# Designing a nanobody against glutathione peroxidase

The target, glutathione peroxidase: MSAIAQLVEKTIAENVIAVFSKAYCPFCTRTKSLISTLPVKKEDVAILELDQMSNGSDIQDYLHKKTNQRSVPNVFVKQQHIGGNDDFHAAHSAGKIQKLLE

The starting nanobody binder, numbered sequentially along its chain: DVQLVESGGGLVQAGGSLRLSCAASGFTSGITADYWGRQAPGKGREWVSGILGDGSYTAYASSVKGRFTISRDNAKNTLYLQMNNLKPEDTALYYCARYTKDDDTDDDVVYWGQGTQVTVSS

Predicted starting complex, target first:
Amino acid sequence: MSAIAQLVEKTIAENVIAVFSKAYCPFCTRTKSLISTLPVKKEDVAILELDQMSNGSDIQDYLHKKTNQRSVPNVFVKQQHIGGNDDFHAAHSAGKIQKLLE
Amino acid sequence: DVQLVESGGGLVQAGGSLRLSCAASGFTSGITADYWGRQAPGKGREWVSGILGDGSYTAYASSVKGRFTISRDNAKNTLYLQMNNLKPEDTALYYCARYTKDDDTDDDVVYWGQGTQVTVSS
Repeated sequence: MSAIAQLVEKTIAENVIAVFSKAYCPFCTRTKSLISTLPVKKEDVAILELDQMSNGSDIQDYLHKKTNQRSVPNVFVKQQHIGGNDDFHAAHSAGKIQKLLE
Repeated sequence: DVQLVESGGGLVQAGGSLRLSCAASGFTSGITADYWGRQAPGKGREWVSGILGDGSYTAYASSVKGRFTISRDNAKNTLYLQMNNLKPEDTALYYCARYTKDDDTDDDVVYWGQGTQVTVSS
């Protein structure tokens, strides 16, 4: 398993919410804003700002292989791939996120 | 031939106001997101404010919240930043950027303007 694969899989496995993000992206800002309203401890949320990491593009390549999604935000809740900002908000509106966090 | 062109910068005294514009051209249709950033002399780039293309969400850096307002005029394909109660620390090159997604590669693509200078004097 590559160093990139280990980092990504560990981030997803060890956190209730994992978000692969870019700090400049307003869609990522909106996703982080919604996460801040959820009943989850800050230490159980991992946010990796890929635009600030030298291996950020390699992480996106691995996520594309893993999920068929390269774009950010790329959201996982309880190890389930939720998708991007629109998918995350739709899942939250449908009550799916709340159910996963129970 | 995508292009982002900022205007409205200048010299203003502290406490004053400026309105920045960012004219966008050459972009295809679709949901986008836009933001303003700034770079002060000798400092890194700072994200200032963002807006989604459908207008459903705006966000601000804590340093400008309550003083700056981002908006769009979709009919004119123009992004605005209304800056009130300016402070000397707001002195910077202000640039707009447009975040898009490439339909073919699913990659994030960012287009940048050249920037407009804002100088706030004491």

All structures and binding effects here are computed estimates, untested by experiment.

## Trial 1

The binder's Ile51, in the CDR2 loop, only grazes target Pro26. Does swapping isoleucine 51 to tyrosine reduce predicted binding?

Yes, it reduces it, and the starting design remains the running best. No reliable binding arrangement emerges, perhaps because the larger ring disturbs the nanobody's own packing.

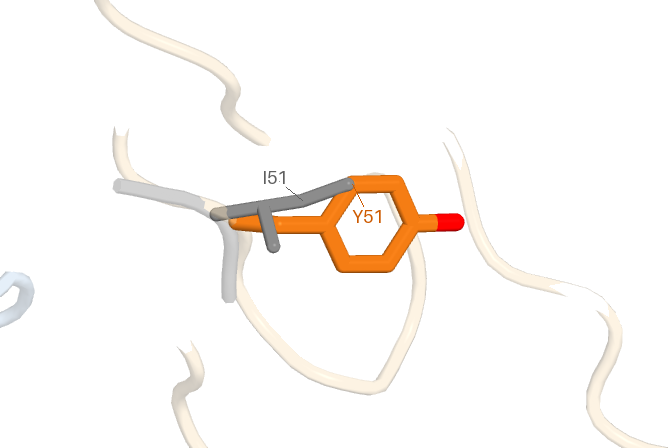
Isoleucine 51 (gray) to tyrosine (orange), with target residues, otherwise blue, too distant to appear. Dashes in these pictures mark polar contacts in a single prediction; the description keeps to bonds found in a majority of the models.

## Trial 2

Binder Tyr57 rests against target Thr29, Arg30 and Ser33, and binder Lys101 against target Ser71. Do tyrosine 57 to phenylalanine and lysine 101 to arginine compromise modeled binding?

No, the pair roughly matches the running best and is not kept. Phe57 retains the same partners, suggesting the hydroxyl is dispensable, while Arg101 hardly reaches Ser71.

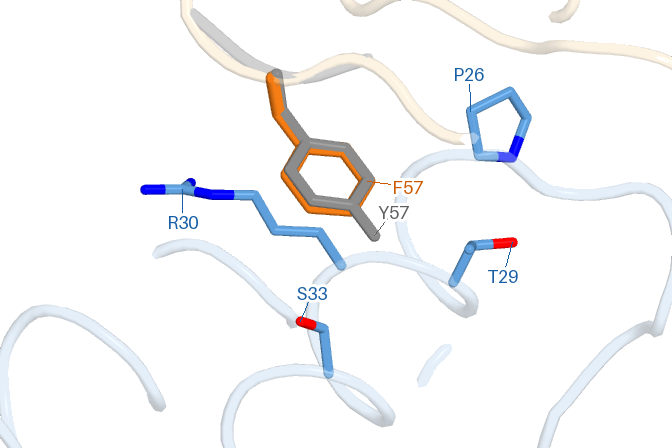
Tyrosine 57 to phenylalanine, beside target Pro26, Thr29, Arg30 and Ser33.

## Trial 3

Binder Tyr99 touches target Tyr24, Cys25 and Phe27 and hydrogen-bonds to the Val72 backbone; binder Val110 also touches Tyr24. Is predicted binding enhanced by tyrosine 99 to tryptophan with valine 110 to tyrosine?

No, it is greatly diminished, and both are discarded. The model cannot place the binder reliably. Two enlarged side chains may overcrowd the space around Tyr24.

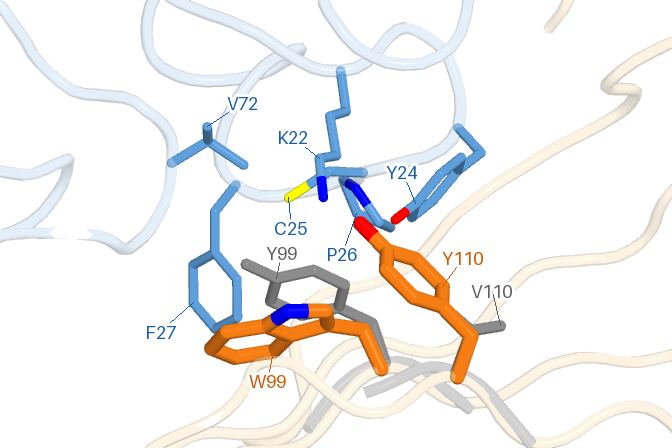
Tyrosine 99 to tryptophan and valine 110 to tyrosine, overlaid on the earlier pose near target Tyr24, Phe27 and Val72.

## Trial 4

Binder Ile31 leans on target Phe27, and binder Tyr57 on target Thr29, Arg30 and Ser33. Do isoleucine 31 to lysine and tyrosine 57 to phenylalanine reduce computed binding?

No, they increase it, giving a new running best. Lys31 forms a salt bridge with target Asp86, while Phe57 keeps the old contacts. Pairing opposite charges is a plausible cause, though neither swap is tested alone.

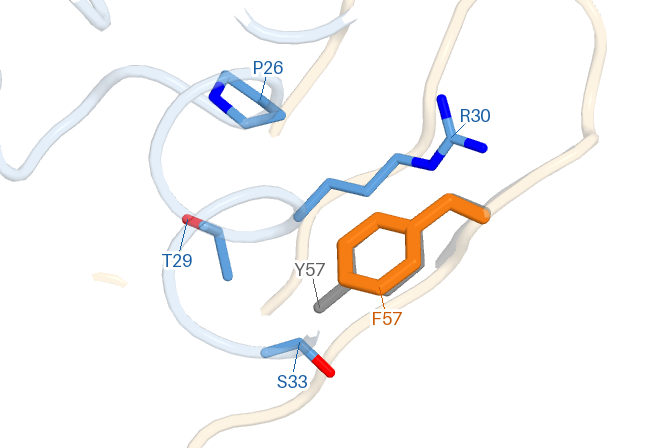
Tyrosine 57 to phenylalanine, near target Thr29, Arg30 and Ser33.

## Trial 5

Binder Leu52, in CDR2, sits against target Pro26 and Phe27. Does leucine 52 to isoleucine compromise predicted binding?

No, it about matches the running best, which keeps leucine. Ile52 holds both contacts and adds target Arg30. Similar size and hydrophobicity probably make the two interchangeable.

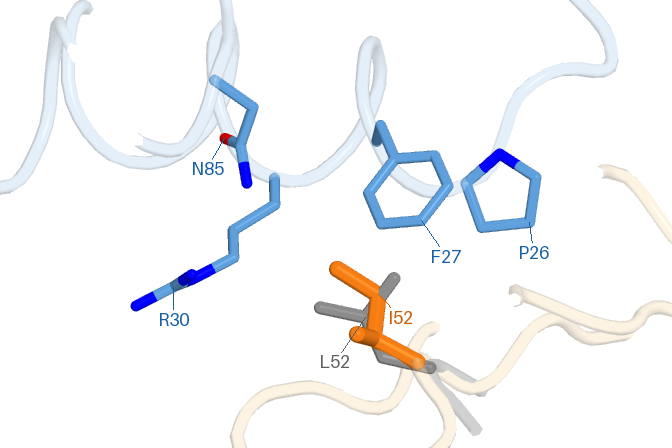
Leucine 52 to isoleucine, with target Pro26, Phe27, Arg30 and Asn85.

## Trial 6

Binder Tyr35 contacts target Tyr24 and Pro26, and binder Phe57 covers target Thr29, Arg30 and Ser33. Is modeled binding enhanced by tyrosine 35 to leucine with phenylalanine 57 to arginine?

No, it falls sharply, and neither is kept. No dependable complex emerges. Losing two aromatic surfaces could be responsible, as could placing a positive charge beside Arg30.

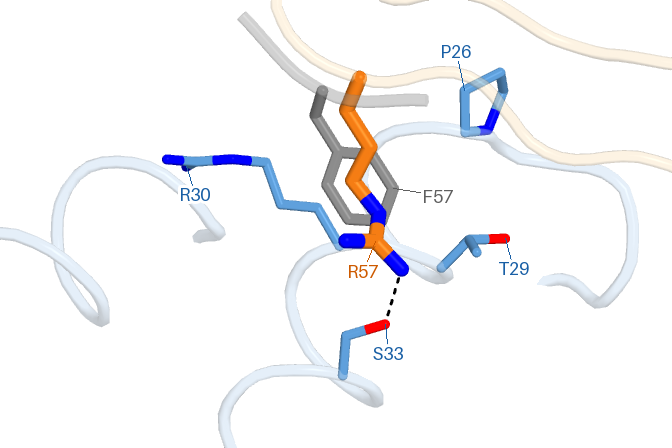
Phenylalanine 57 to arginine, near target Thr29, Arg30 and Ser33.

## Trial 7

Binder Leu52 meets target Pro26 and Phe27, while binder Phe57 meets target Thr29, Arg30 and Ser33. Do leucine 52 to arginine and phenylalanine 57 to tyrosine reduce predicted binding?

Yes, severely, so both are dropped. The binder's placement becomes uncertain. Since the starting design accommodates Tyr57, suspicion falls on Arg52, which would bring charge onto a hydrophobic patch.

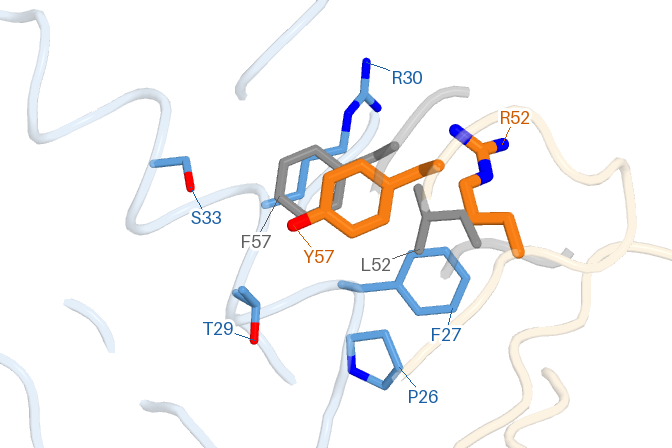
Leucine 52 to arginine and phenylalanine 57 to tyrosine, with target Pro26, Phe27 and Arg30.

## Trial 8

In CDR3, binder Thr105 brushes target Arg70, while binder Asp108 makes a salt bridge with target Lys22 and a hydrogen bond to Gln60. Do threonine 105 to tyrosine and aspartate 108 to isoleucine compromise computed binding?

Yes, they compromise it, and the running best stands. Tyr105 remains peripheral, and Ile108 finds no stable partner. The likely cost is the lost carboxylate, whose polar bonds isoleucine cannot make.

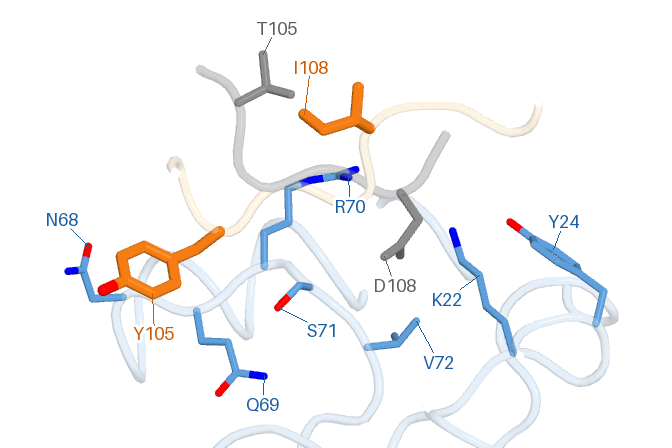
Threonine 105 to tyrosine and aspartate 108 to isoleucine, near target Lys22, Arg70 and Val72.

## Trial 9

Binder Lys31 pairs with target Asp86, and binder Phe57 lies along target Thr29, Arg30 and Ser33. Is predicted binding enhanced by lysine 31 to valine with phenylalanine 57 to tyrosine?

No, it is diminished, and neither carries forward. Val31 touches target Phe27, and Tyr57 adds a hydrogen bond to the Thr29 backbone. These apparently fail to repay the lost salt bridge.

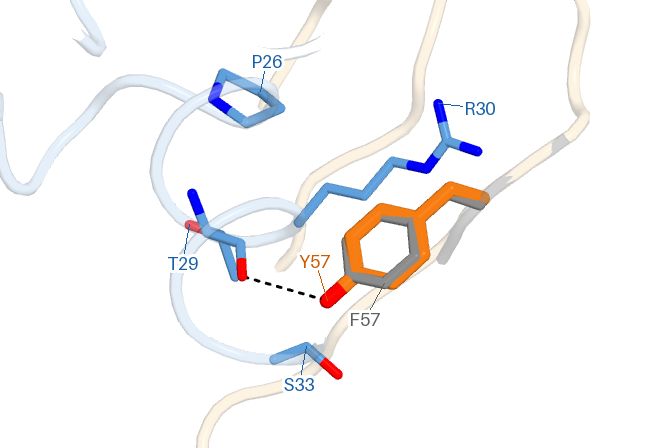
Phenylalanine 57 to tyrosine, beside target Thr29, Arg30 and Ser33.

## Trial 10

Binder Thr32, in CDR1, scarcely reaches target Phe27. Does threonine 32 to tyrosine reduce modeled binding?

No, it increases it, and Tyr32 joins the running best. The new ring also only skims Phe27, so the contacts do not explain the gain.

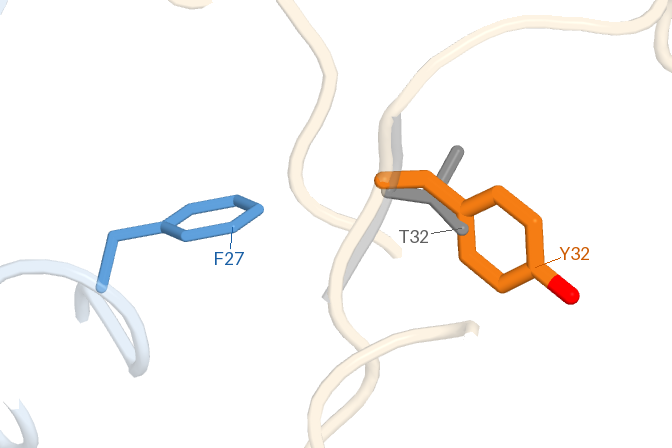
Threonine 32 to tyrosine, near target Phe27.

## Trial 11

Binder Lys101 touches target Ser71, and binder Asp108 pairs with target Lys22. Do lysine 101 to tyrosine and aspartate 108 to isoleucine compromise predicted binding?

Yes, heavily, and both are rejected. Tyr101 keeps Ser71, while Ile108 trades the salt bridge for contact with target Val72. Binder Tyr99 also loses target Phe27 and its hydrogen bond to Val72. This second setback involving Ile108 suggests the negative charge matters, without isolating it.

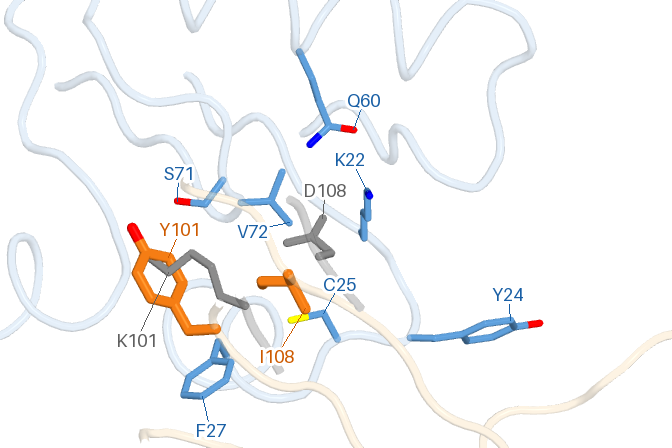
Lysine 101 to tyrosine and aspartate 108 to isoleucine, with target Lys22, Ser71 and Val72.

## Trial 12

Binder Asp34 has only a glancing contact with target Pro26. Is computed binding enhanced by aspartate 34 to isoleucine?

No, it is much diminished, so aspartate stays. No convincing complex forms. The faint original contact cannot explain this; Asp34 may instead support the shape of CDR1.

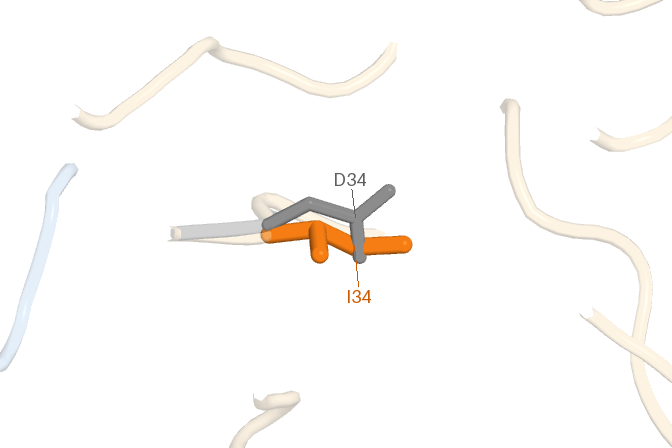
Aspartate 34 to isoleucine, overlaid on the earlier pose, with no target residue close enough to draw.

## Trial 13

Binder Ala33 nestles against target Pro26 and Phe27, and binder Asp106 hydrogen-bonds to the target backbone at Arg70 and Ser71. Do alanine 33 to glycine and aspartate 106 to glutamate reduce predicted binding?

Yes, they reduce it, and neither is adopted. Gly33 hardly reaches its partners, and Glu106 makes no lasting contact. The missing methyl group may leave a gap, or the longer acid may fit poorly.

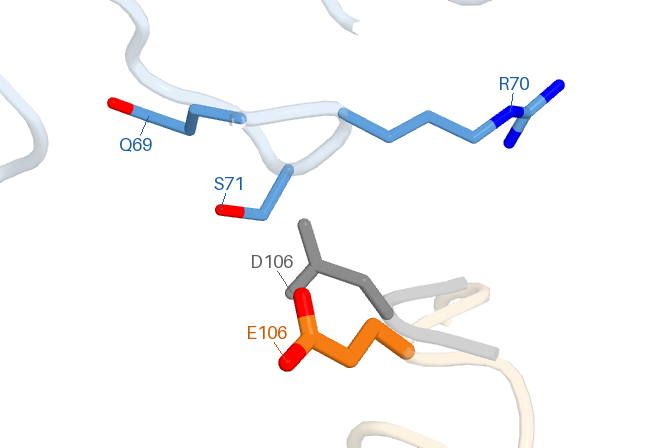
Aspartate 106 to glutamate, beside target Gln69, Arg70 and Ser71.

## Trial 14

Binder Leu52 rests on target Pro26 and Phe27. Does leucine 52 to tyrosine compromise modeled binding?

Yes, by a wide margin, and the swap is discarded. Tyr52 touches target Phe27 and Arg30 and hydrogen-bonds to Asn85, but leaves Pro26. Accommodating the hydroxyl may pull the ring out of its hydrophobic seat.

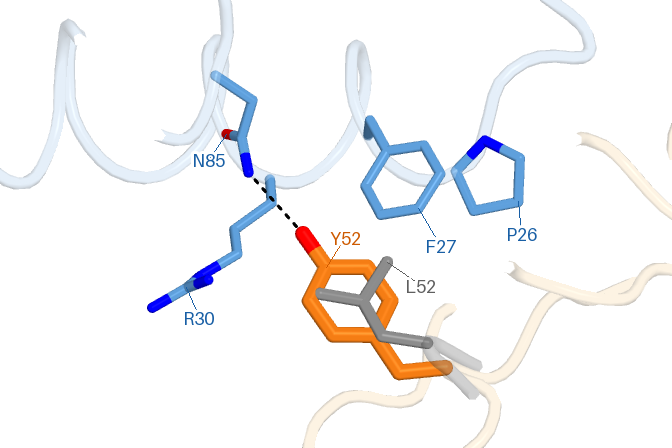
Leucine 52 to tyrosine, with target Pro26, Phe27, Arg30 and Asn85.

## Trial 15

Binder Tyr99 contacts target Tyr24, Cys25, Phe27 and the Val72 backbone, while binder Asp106 bonds to the target backbone at Arg70 and Ser71. Is predicted binding enhanced by tyrosine 99 to leucine with aspartate 106 to glutamate?

No, it is essentially unaltered, and the running best stands. Leu99 keeps just Cys25 and Phe27, and Glu106 merely brushes the target. The contacts do not explain this tolerance, which hints that Gly33 is the costlier swap in trial 13.

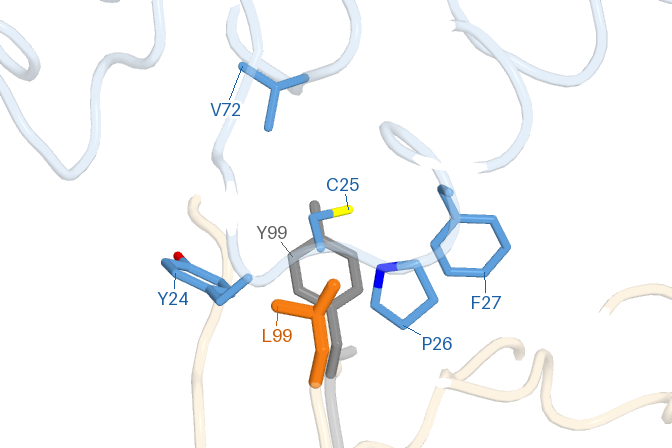
Tyrosine 99 to leucine, among target Tyr24, Cys25, Phe27 and Val72.

## Trial 16

Binder Leu52 lies against target Pro26 and Phe27. Does leucine 52 to phenylalanine reduce computed binding?

No, it increases it, and Phe52 enters the running best. It keeps both partners and adds target Arg30. Isoleucine reaches the same residues without benefit, so the gain probably comes from a broad, flat ring free of tyrosine's hydroxyl.

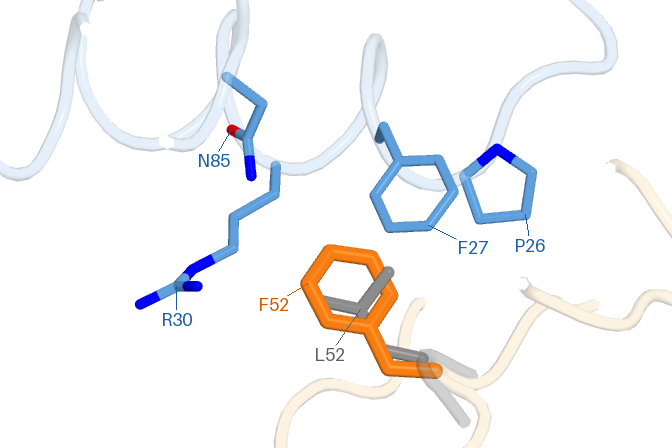
Leucine 52 to phenylalanine, with target Pro26, Phe27, Arg30 and Asn85.

## Trial 17

Binder Lys101 touches target Ser71, while binder Val110 now lacks a consistent partner. Do lysine 101 to isoleucine and valine 110 to aspartate compromise predicted binding?

No, they improve it, and both are kept. Ile101 contacts target Phe27 as well as Ser71, and Asp110 meets target Tyr24. Extra hydrophobic cover for Phe27 may help, but either swap could be responsible.

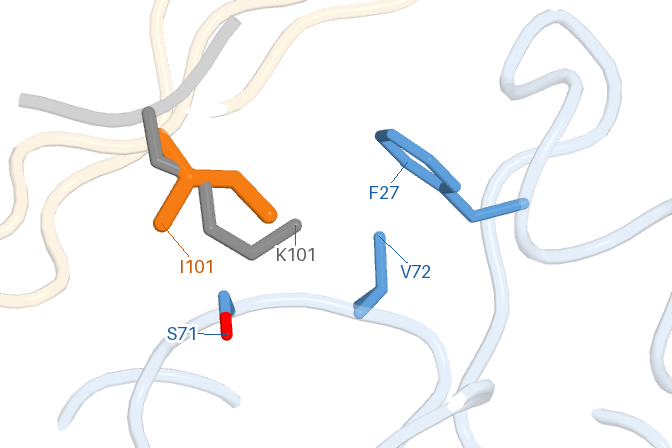
Lysine 101 to isoleucine, near target Phe27, Ser71 and Val72.

## What does this target want from a binder?

The overall best design comes from trial 17: DVQLVESGGGLVQAGGSLRLSCAASGFTSGKYADYWGRQAPGKGREWVSGIFGDGSFTAYASSVKGRFTISRDNAKNTLYLQMNNLKPEDTALYYCARYTIDDDTDDDVDYWGQGTQVTVSS

It carries Lys31, Tyr32, Phe52, Phe57, Ile101 and Asp110. Its interface is modeled with confidence, and it is predicted to bind far better than the starting design.

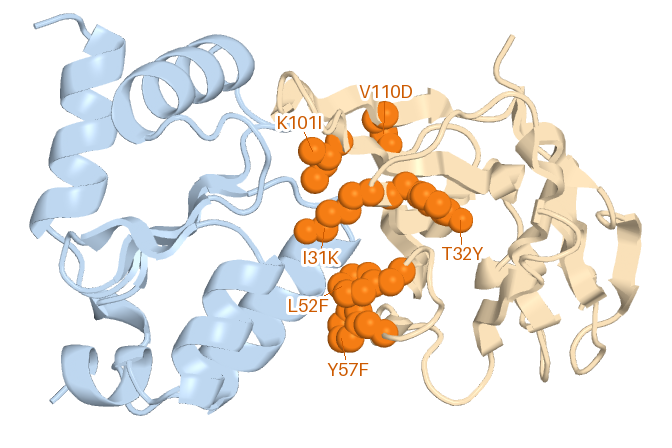
The final complex, with the target pale blue, the binder pale orange and the changed side chains as orange spheres.

The predictions favor hydrophobic and aromatic cover over the target stretch from Tyr24 to Arg30, supplied by binder Ala33, Tyr35, Trp47, Phe52, Phe57, Tyr99 and Ile101. Phenylalanine is the best residue tried at position 52. Position 57 accommodates phenylalanine or tyrosine, and position 99 appears to tolerate leucine.

Around that core they favor complementary polar groups: binder Lys31 facing target Asp86, and binder Asp108 facing target Lys22, Arg70 and Gln60. Binder Asp106 bonds to target Arg70 and Ser71 but seems more replaceable. Binder Tyr32 helps for unclear reasons, and Asp110 is supported only together with Ile101.

They disfavor tyrosine at binder positions 51 and 52 and isoleucine at 34. Paired swaps also argue, less directly, against arginine at 52 or 57, leucine at 35, glycine at 33, enlarging 99 and 110 together, and removing the charge at 31 or 108.